# Substitutions in a minibinder against a Ruminococcus AMP-binding protein

The target is an AMP-binding protein from Ruminococcus, or possibly one domain of it.

Target sequence: MTRHLEYPDCSLYGQIAKTAKAYPDGCALSYYGRRITYRKLMEMIDRCGEALSSLHIQKGDSVAVILPNMPQTVIVFYALNKLGAVANMIHPLSARGEIEYYLQLSGSKVILALDGIAEKLEGLSADTIIIVFPDSFMPLPLRIAYRIR

Starting binder sequence: SDPAIERLRERFRAIVREFDAVQEGDPDGSPDELARLLRDFARDVAAEAERQLGENLEEFVRRVESYVEAGRFREAVYEAQPRFYYFLGAVAAQ

Folding the sequences together gives this model.
Amino acid sequence: MTRHLEYPDCSLYGQIAKTAKAYPDGCALSYYGRRITYRKLMEMIDRCGEALSSLHIQKGDSVAVILPNMPQTVIVFYALNKLGAVANMIHPLSARGEIEYYLQLSGSKVILALDGIAEKLEGLSADTIIIVFPDSFMPLPLRIAYRIR
Amino acid sequence: SDPAIERLRERFRAIVREFDAVQEGDPDGSPDELARLLRDFARDVAAEAERQLGENLEEFVRRVESYVEAGRFREAVYEAQPRFYYFLGAVAAQ
């Protein structure tokens, strides 16, 4: 008989939230010489989660995240985790065919991406494409300009 | 919106199109055009960062140009993309 392991109920969002309560003014991210505190990072994550929820991202959704290594990517990752969605990270320079393969393999029906690659995403099998505009204000602005579908 | 920013957005989209064409072996893909697009883009981003933010991006330009000279286009785009989007966010935060 296979024994089912029970892990502590420690979401990644929950873990970083505990850290932020303990060290709110501590450096959470350093990016191009700019420091972001845990307090500010949590504010950005929570606002991003509200924006994604308002775009109907729900618990259990599989979301393909096609973003480069930047603070917004961390924020999106934790925001999806907070909502109980599954973030499937795809390299931002993946070819169109690779992206389609990963969408099918993961069952992702939602793509979250930057505007610079939006043309590449046309005609892929996703139901929804959410474009993030990183030229929004800090904390991360929740100006998600379009759902393409 | 700022016309210089909008031109950089279009230039980045052109880089993505050319990079994909080169990467996929499209006969219309041009490594020489991609190289020119990347060098010009890096310099123009750096010029705008100096003008709008007072930031010195000479090292960024050197890294992109070095990758381009070596024919390492994937690394060049990977260097340029996050820097460009950081620049966009920083300008918007002013």

All structures and binding effects described here are computed predictions, not measurements.

## Gln81 to Met

Replacing Gln81 with Met in the binder's fourth helix is computed to be favorable. Glutamine touches only target Pro68, whereas methionine also reaches Pro92, Leu93 and Leu114. A flexible, nonpolar side chain probably suits this hydrophobic patch better than an amide does. The mutant becomes the template, the design on which further substitutions are made.

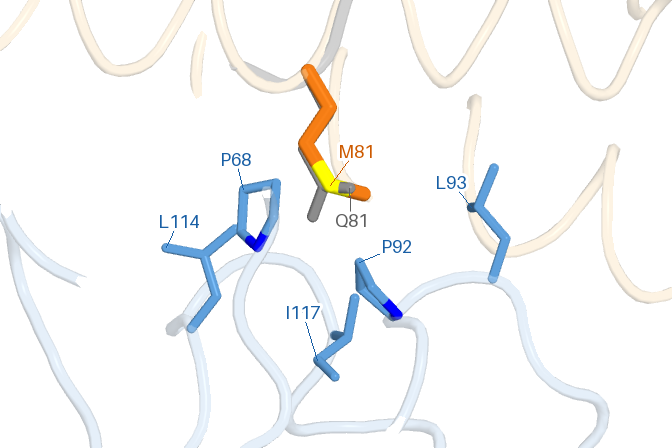
Gln81 to Met, with the old side chain gray, the new one orange, and target Pro68, Pro92, Leu93, Leu114 and Ile117 blue. Dashes in these pictures mark polar contacts in a single prediction; a bond that most other predictions lack is treated as absent in the text.

## Tyr85 to Val, Tyr86 to Gln, Ala90 to Trp, Ala92 to Asn

Together, these helix 4 substitutions are computed to be unfavorable. Tyr85 hydrogen-bonds to target Asp115 and the Gly116 backbone; valine keeps only nonpolar contacts. Gln86 stays against target Tyr31 and Tyr32 but loses Arg34 and Phe137. Trp90 now meets Arg34, and Asn92 bonds to the target's Asp135 backbone, but these gains apparently cannot replace the tyrosines. The template stays.

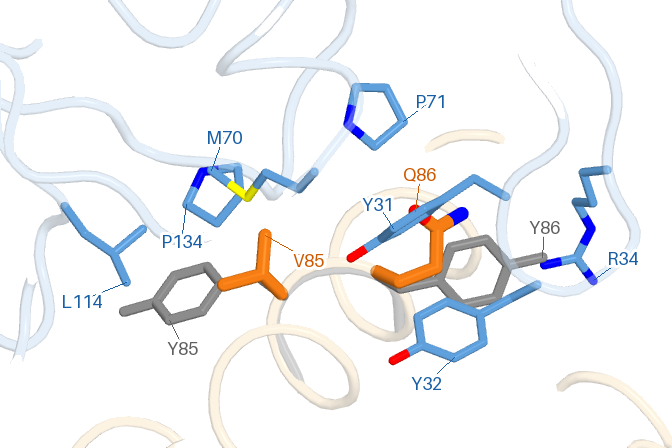
Tyr85 to Val and Tyr86 to Gln, with target Tyr31, Tyr32, Arg34, Met70, Leu114 and Pro134.

## Phe12 to His, Arg17 to Leu, Glu55 to Gln, Glu79 to Ser

This mutant is computed to be strongly unfavorable and is set aside. In helix 1, Leu17 lies against target Glu119 and Lys120 but cannot form arginine's salt bridge to Glu119. His12 touches target Gly116, as phenylalanine does, while binder positions 55 and 79 contribute little contact before or after. The lost charge pair is a plausible cause, though it is not tested alone.

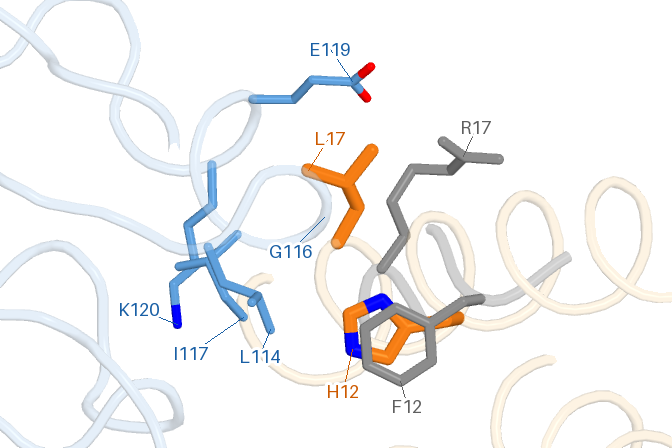
Arg17 to Leu and Phe12 to His, with target Gly116, Ile117, Glu119 and Lys120.

## Glu79 to Tyr

Tyrosine in place of Glu79 is computed to be neutral. The glutamate only grazes target Tyr32, and the new ring finds no lasting partner, so the added bulk seems to go unused. The template keeps Glu79.

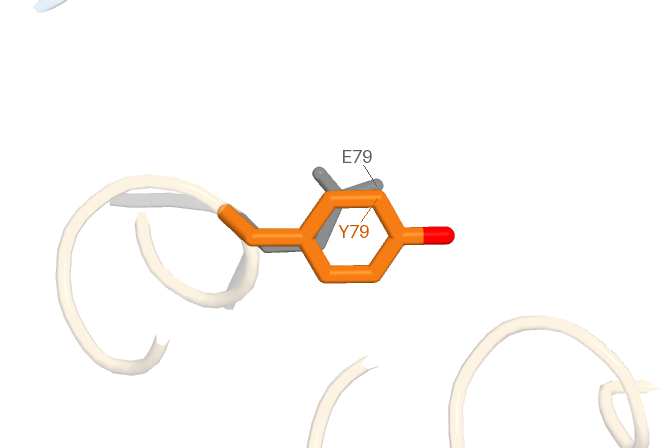
Glu79 to Tyr, with no target residue near enough to draw.

## Val16 to Leu, Asp20 to Glu, Leu88 to Ala, Ala90 to Asp

The combination is computed to be unfavorable, so the template stands. Leu16 meets target Gly116 instead of Ile117, and binder Phe12 and Arg13 lose their contact with Gly116, suggesting that the larger side chain disturbs the seating of helix 1. Glu20 preserves the salt bridge to target Lys120, and position 88 remains marginal. Asp90 adds a salt bridge to target Arg34, evidently too little to compensate.

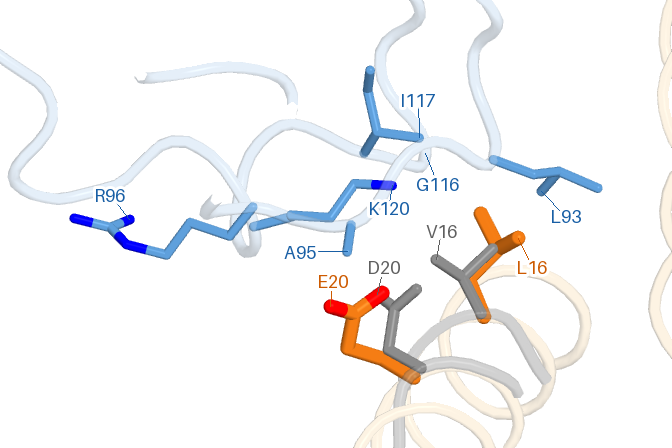
Val16 to Leu and Asp20 to Glu, with target Gly116, Ile117 and Lys120.

## Arg13 to Ile, Asp20 to Glu, Tyr85 to Ile, Tyr86 to Ile

These substitutions are computed to be highly unfavorable, and none is kept. Ile85 gains target Pro68 and Met70 but has no hydroxyl for bonding to Asp115 and Gly116. Ile86 loses target Arg34 and Phe137, and Ile13 only brushes Gly116. Since Glu20 retains its pairing with target Lys120, the isoleucines are the likelier culprits.

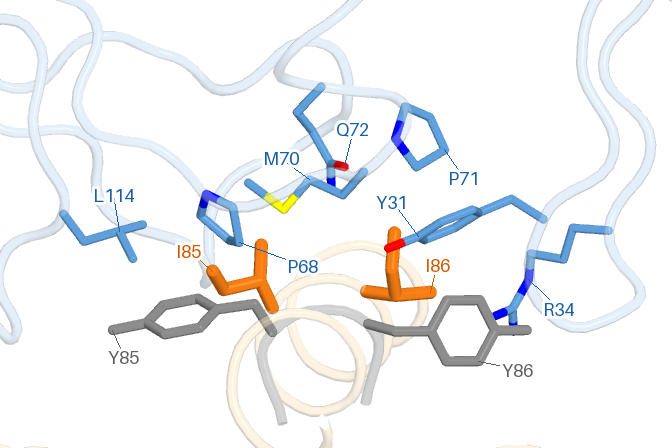
Tyr85 to Ile and Tyr86 to Ile, with target Tyr31, Arg34, Pro68, Met70 and Leu114.

## Asp20 to Tyr, Gln23 to Met, Met81 to Ile, Arg83 to Leu

The effect of this set is computed to be strongly unfavorable. Ile81 keeps target Pro68 and Leu93 but loses Pro92 and Leu114, perhaps because it is shorter and branched. Tyr20 trades the salt bridge with target Lys120 for packing and a hydrogen bond to the Ser94 backbone. Met23 gives up glutamine's bond to the target's Leu93 backbone, while Leu83 preserves the contacts with Tyr32. The template is unchanged.

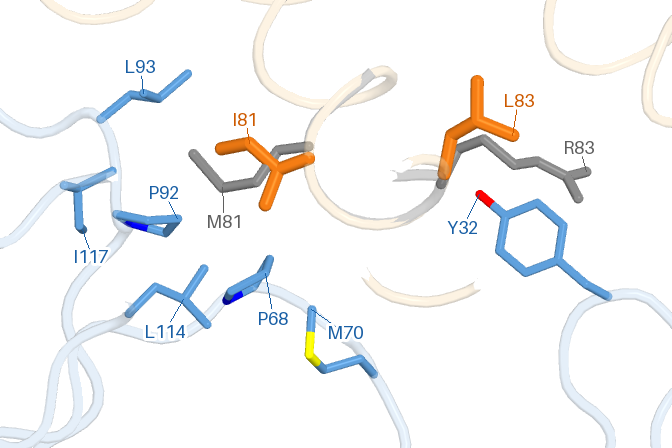
Met81 to Ile and Arg83 to Leu, with target Tyr32, Pro68, Pro92, Leu93 and Leu114.

## Phe12 to Met, Arg13 to Glu, Tyr78 to Trp, Tyr85 to Leu

This mutant is computed to be very unfavorable and is dropped. Trp78 covers the same target residues as tyrosine (Pro68, His91, Pro92 and Leu93) but lacks its hydrogen bond to the Asn69 backbone. Leu85 forfeits the bonds to target Asp115 and Gly116, and Met12 and Glu13 draw away from Gly116. Binder Met81 also loses most of its packing, so the disruption extends beyond the substituted positions.

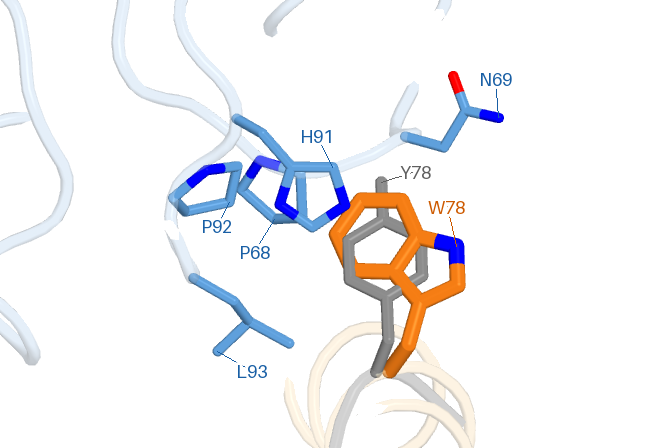
Tyr78 to Trp, with target Pro68, Asn69, His91, Pro92 and Leu93.

## Arg13 to Ser, Met81 to Tyr, Arg83 to Ile, Tyr85 to Asn

In combination, these changes are computed to be markedly unfavorable and are discarded. Tyr81 gains target Ile117 but loses Leu93. Asn85 is polar, yet seems too short to reproduce tyrosine's hydrogen bonds to target Asp115 and Gly116. Ser13 leaves the interface, and Ile83 touches target Tyr32 without the former backbone hydrogen bond.

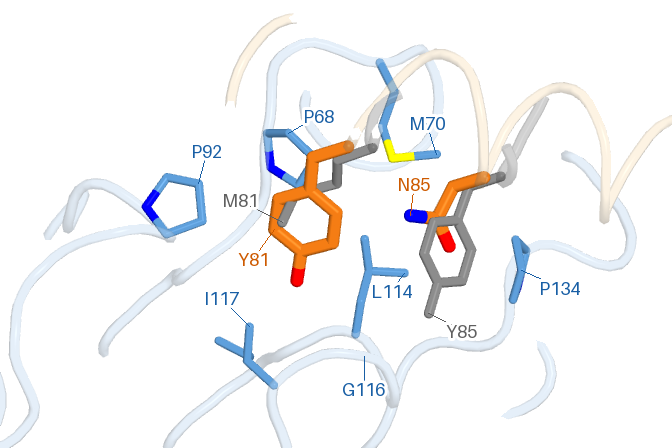
Met81 to Tyr and Tyr85 to Asn, with target Pro68, Met70, Pro92, Leu114, Ile117 and Pro134.

## Met81 to Glu

Glutamate at position 81 is computed to be unfavorable. Like the original glutamine, it contacts only target Pro68, giving up Pro92, Leu93 and Leu114. Binder Tyr78 also loses its hold on target Pro68 and Asn69. This single substitution supports the inference that the patch prefers a nonpolar partner, and Met81 stays.

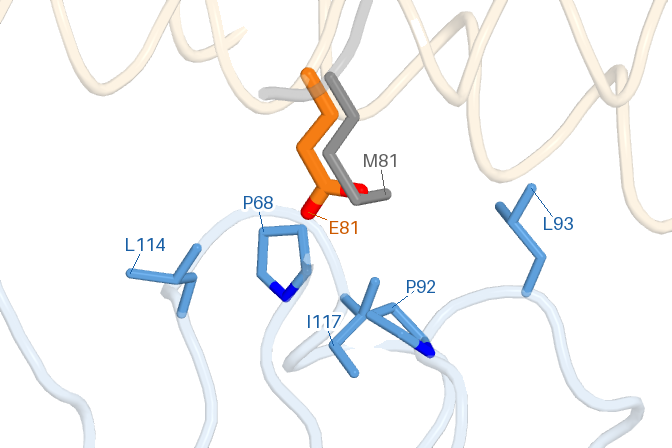
Met81 to Glu, with target Pro68, Pro92, Leu93, Leu114 and Ile117.

## Arg83 to Lys

Exchanging Arg83 for Lys is computed to make little difference. Lysine still rests against target Tyr32, although the backbone hydrogen bond disappears. That bond appears dispensable, and either long side chain can cover the ring. The template retains arginine.

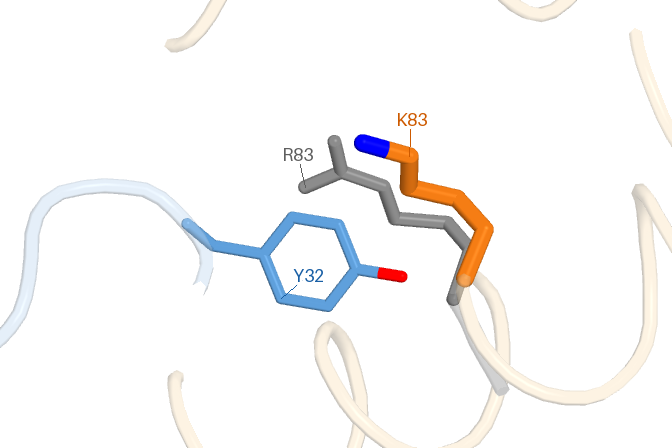
Arg83 to Lys, with target Tyr32.

## Gln23 to Met

On its own, Gln23 to Met is computed to be neutral and is not adopted. This helix 1 position loses its hydrogen bond to the target's Leu93 backbone without apparent cost. The penalty in the earlier mutant containing Met23 therefore probably arises at binder positions 20, 81 or 83.

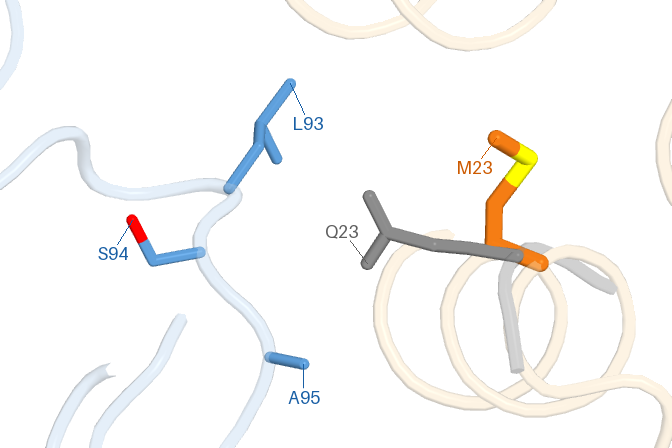
Gln23 to Met, with target Leu93, Ser94 and Ala95.

## Arg9 to Lys, Glu79 to Phe, Tyr85 to His, Gly89 to Ala

This group is computed to be unfavorable, leaving the template in place. Despite its positive charge, Lys9 does not maintain arginine's salt bridge to target Asp115. His85 keeps a ring against target Leu114 and Pro134 but misses the hydrogen bonds to Asp115 and Gly116. Ala89 loses glycine's backbone bond to target Asp135, and Phe79 makes no stable contact. Losing both links to Asp115 may account for much of the penalty.

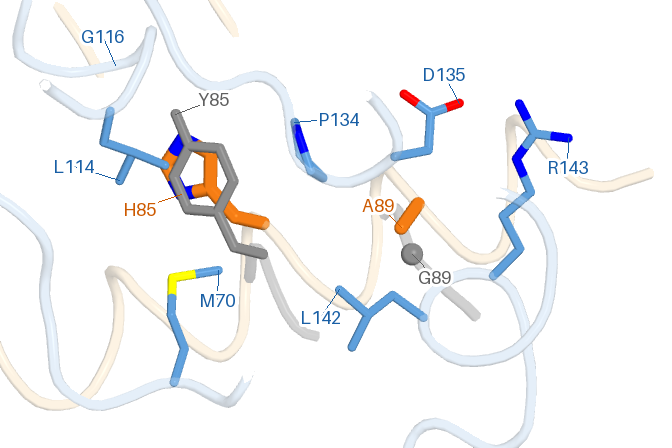
Tyr85 to His and Gly89 to Ala, with target Leu114, Gly116, Pro134 and Asp135.

## Arg63 to Asn

Asparagine in place of Arg63 is computed to be neutral. Neither side chain engages the target from this helix 3 position, which fits the lack of effect. The template keeps Arg63.

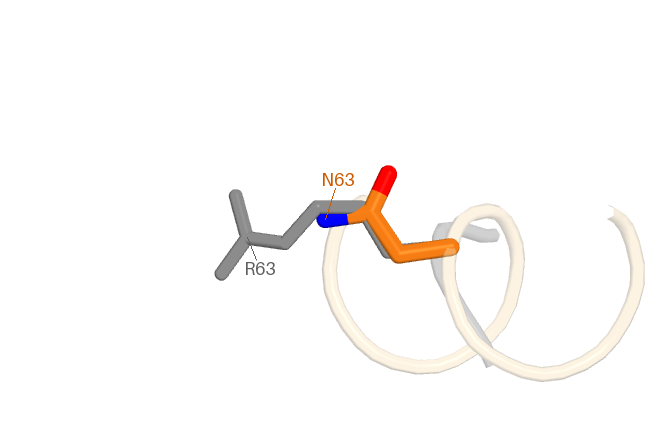
Arg63 to Asn, with no target residue within drawing range.

## Ser1 to Gly, Phe19 to Tyr, Pro82 to Leu, Gly89 to Ser

Taken together, these substitutions are computed to be favorable. Pro82 only skirts the target, whereas Leu82 settles against its Pro68, extending the nonpolar contact beside binder Met81. Ser89 exchanges a backbone bond with target Asp135 for a hydrogen bond to Gln72. Tyr19 touches target Leu93 as phenylalanine does, and position 1 remains out of contact. Leu82 and Ser89 are plausible contributors, but neither is tested alone. The whole mutant becomes the template.

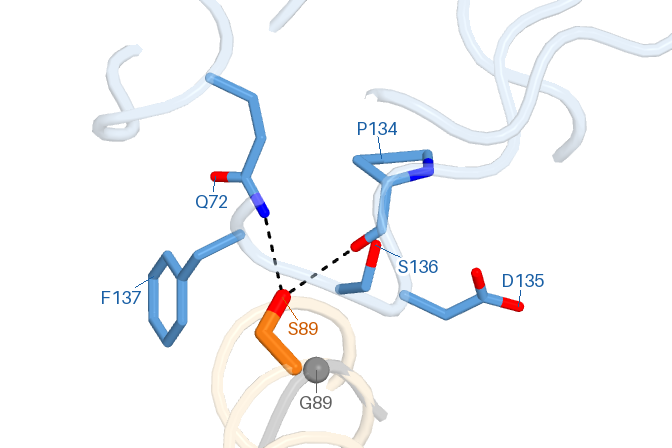
Gly89 to Ser, with target Gln72, Pro134, Asp135 and Ser136.

## Glu24 to Lys

Reversing the charge with Glu24 to Lys is computed to have no appreciable effect. In helix 1, the glutamate makes only glancing contact with target Ala95 and Arg96, and lysine makes none that persists. The position seems too peripheral for its charge to matter, and Glu24 is retained.

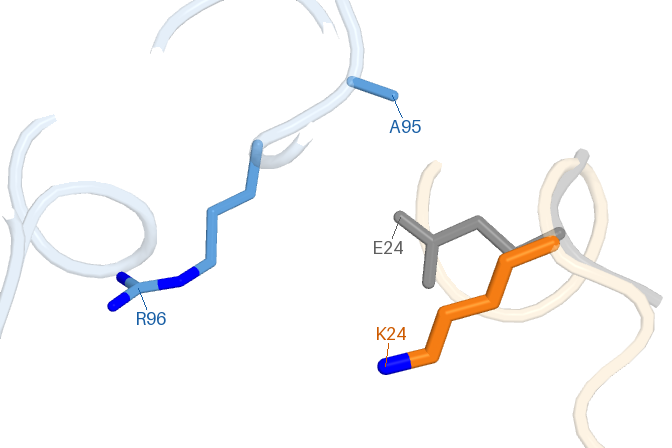
Glu24 to Lys, with target Ala95 and Arg96.

## The final design and what the target favors

The best design combines Gln81 to Met with Ser1 to Gly, Phe19 to Tyr, Pro82 to Leu and Gly89 to Ser. It is computed to be far more favorable than the starting binder, with a confidently predicted interface.

Final binder sequence: GDPAIERLRERFRAIVREYDAVQEGDPDGSPDELARLLRDFARDVAAEAERQLGENLEEFVRRVESYVEAGRFREAVYEAMLRFYYFLSAVAAQ

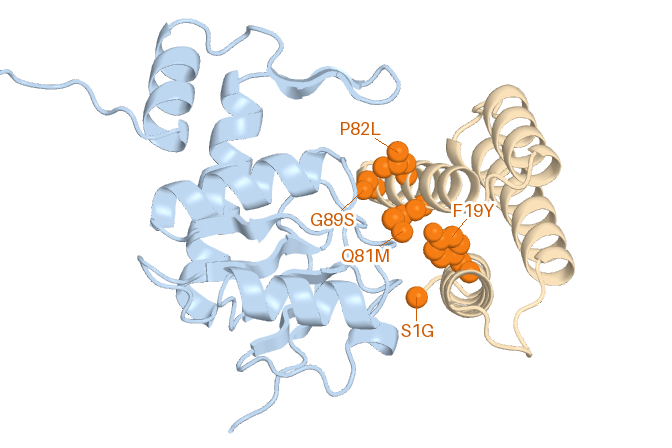
The final complex, with the target pale blue, the binder pale orange, and side chains that differ from the start as orange spheres.

The predictions favor nonpolar coverage of target Pro68, Pro92, Leu93 and Leu114 by helix 4. The clearest case is methionine at binder position 81, which outperforms glutamine and glutamate in single substitutions. Tyr78 and Leu82 share this patch, and nearby Ser89 offers a small polar partner for target Gln72.

Tyrosine appears preferred at binder position 85, where it combines packing with hydrogen bonds to target Asp115 and Gly116, and at 86, beside target Tyr31, Tyr32 and Arg34. Every mutant replacing either is computed to be unfavorable, although each carries other changes.

On helix 1, the predictions favor keeping complementary charges: Arg9 with target Asp115 and Asp135, Arg13 and Arg17 with Glu119, and Asp20 with Lys120. Between them, binder Phe12 and Val16 lie against target Gly116 and Ile117. This evidence also comes from combined substitutions.

Binder positions 23, 24, 63, 79 and 83 tolerate the single changes tried but gain nothing from them. The predictions argue against a polar or charged residue at 81 and, less directly, against shortening the interface tyrosines or breaking the salt bridges of helix 1.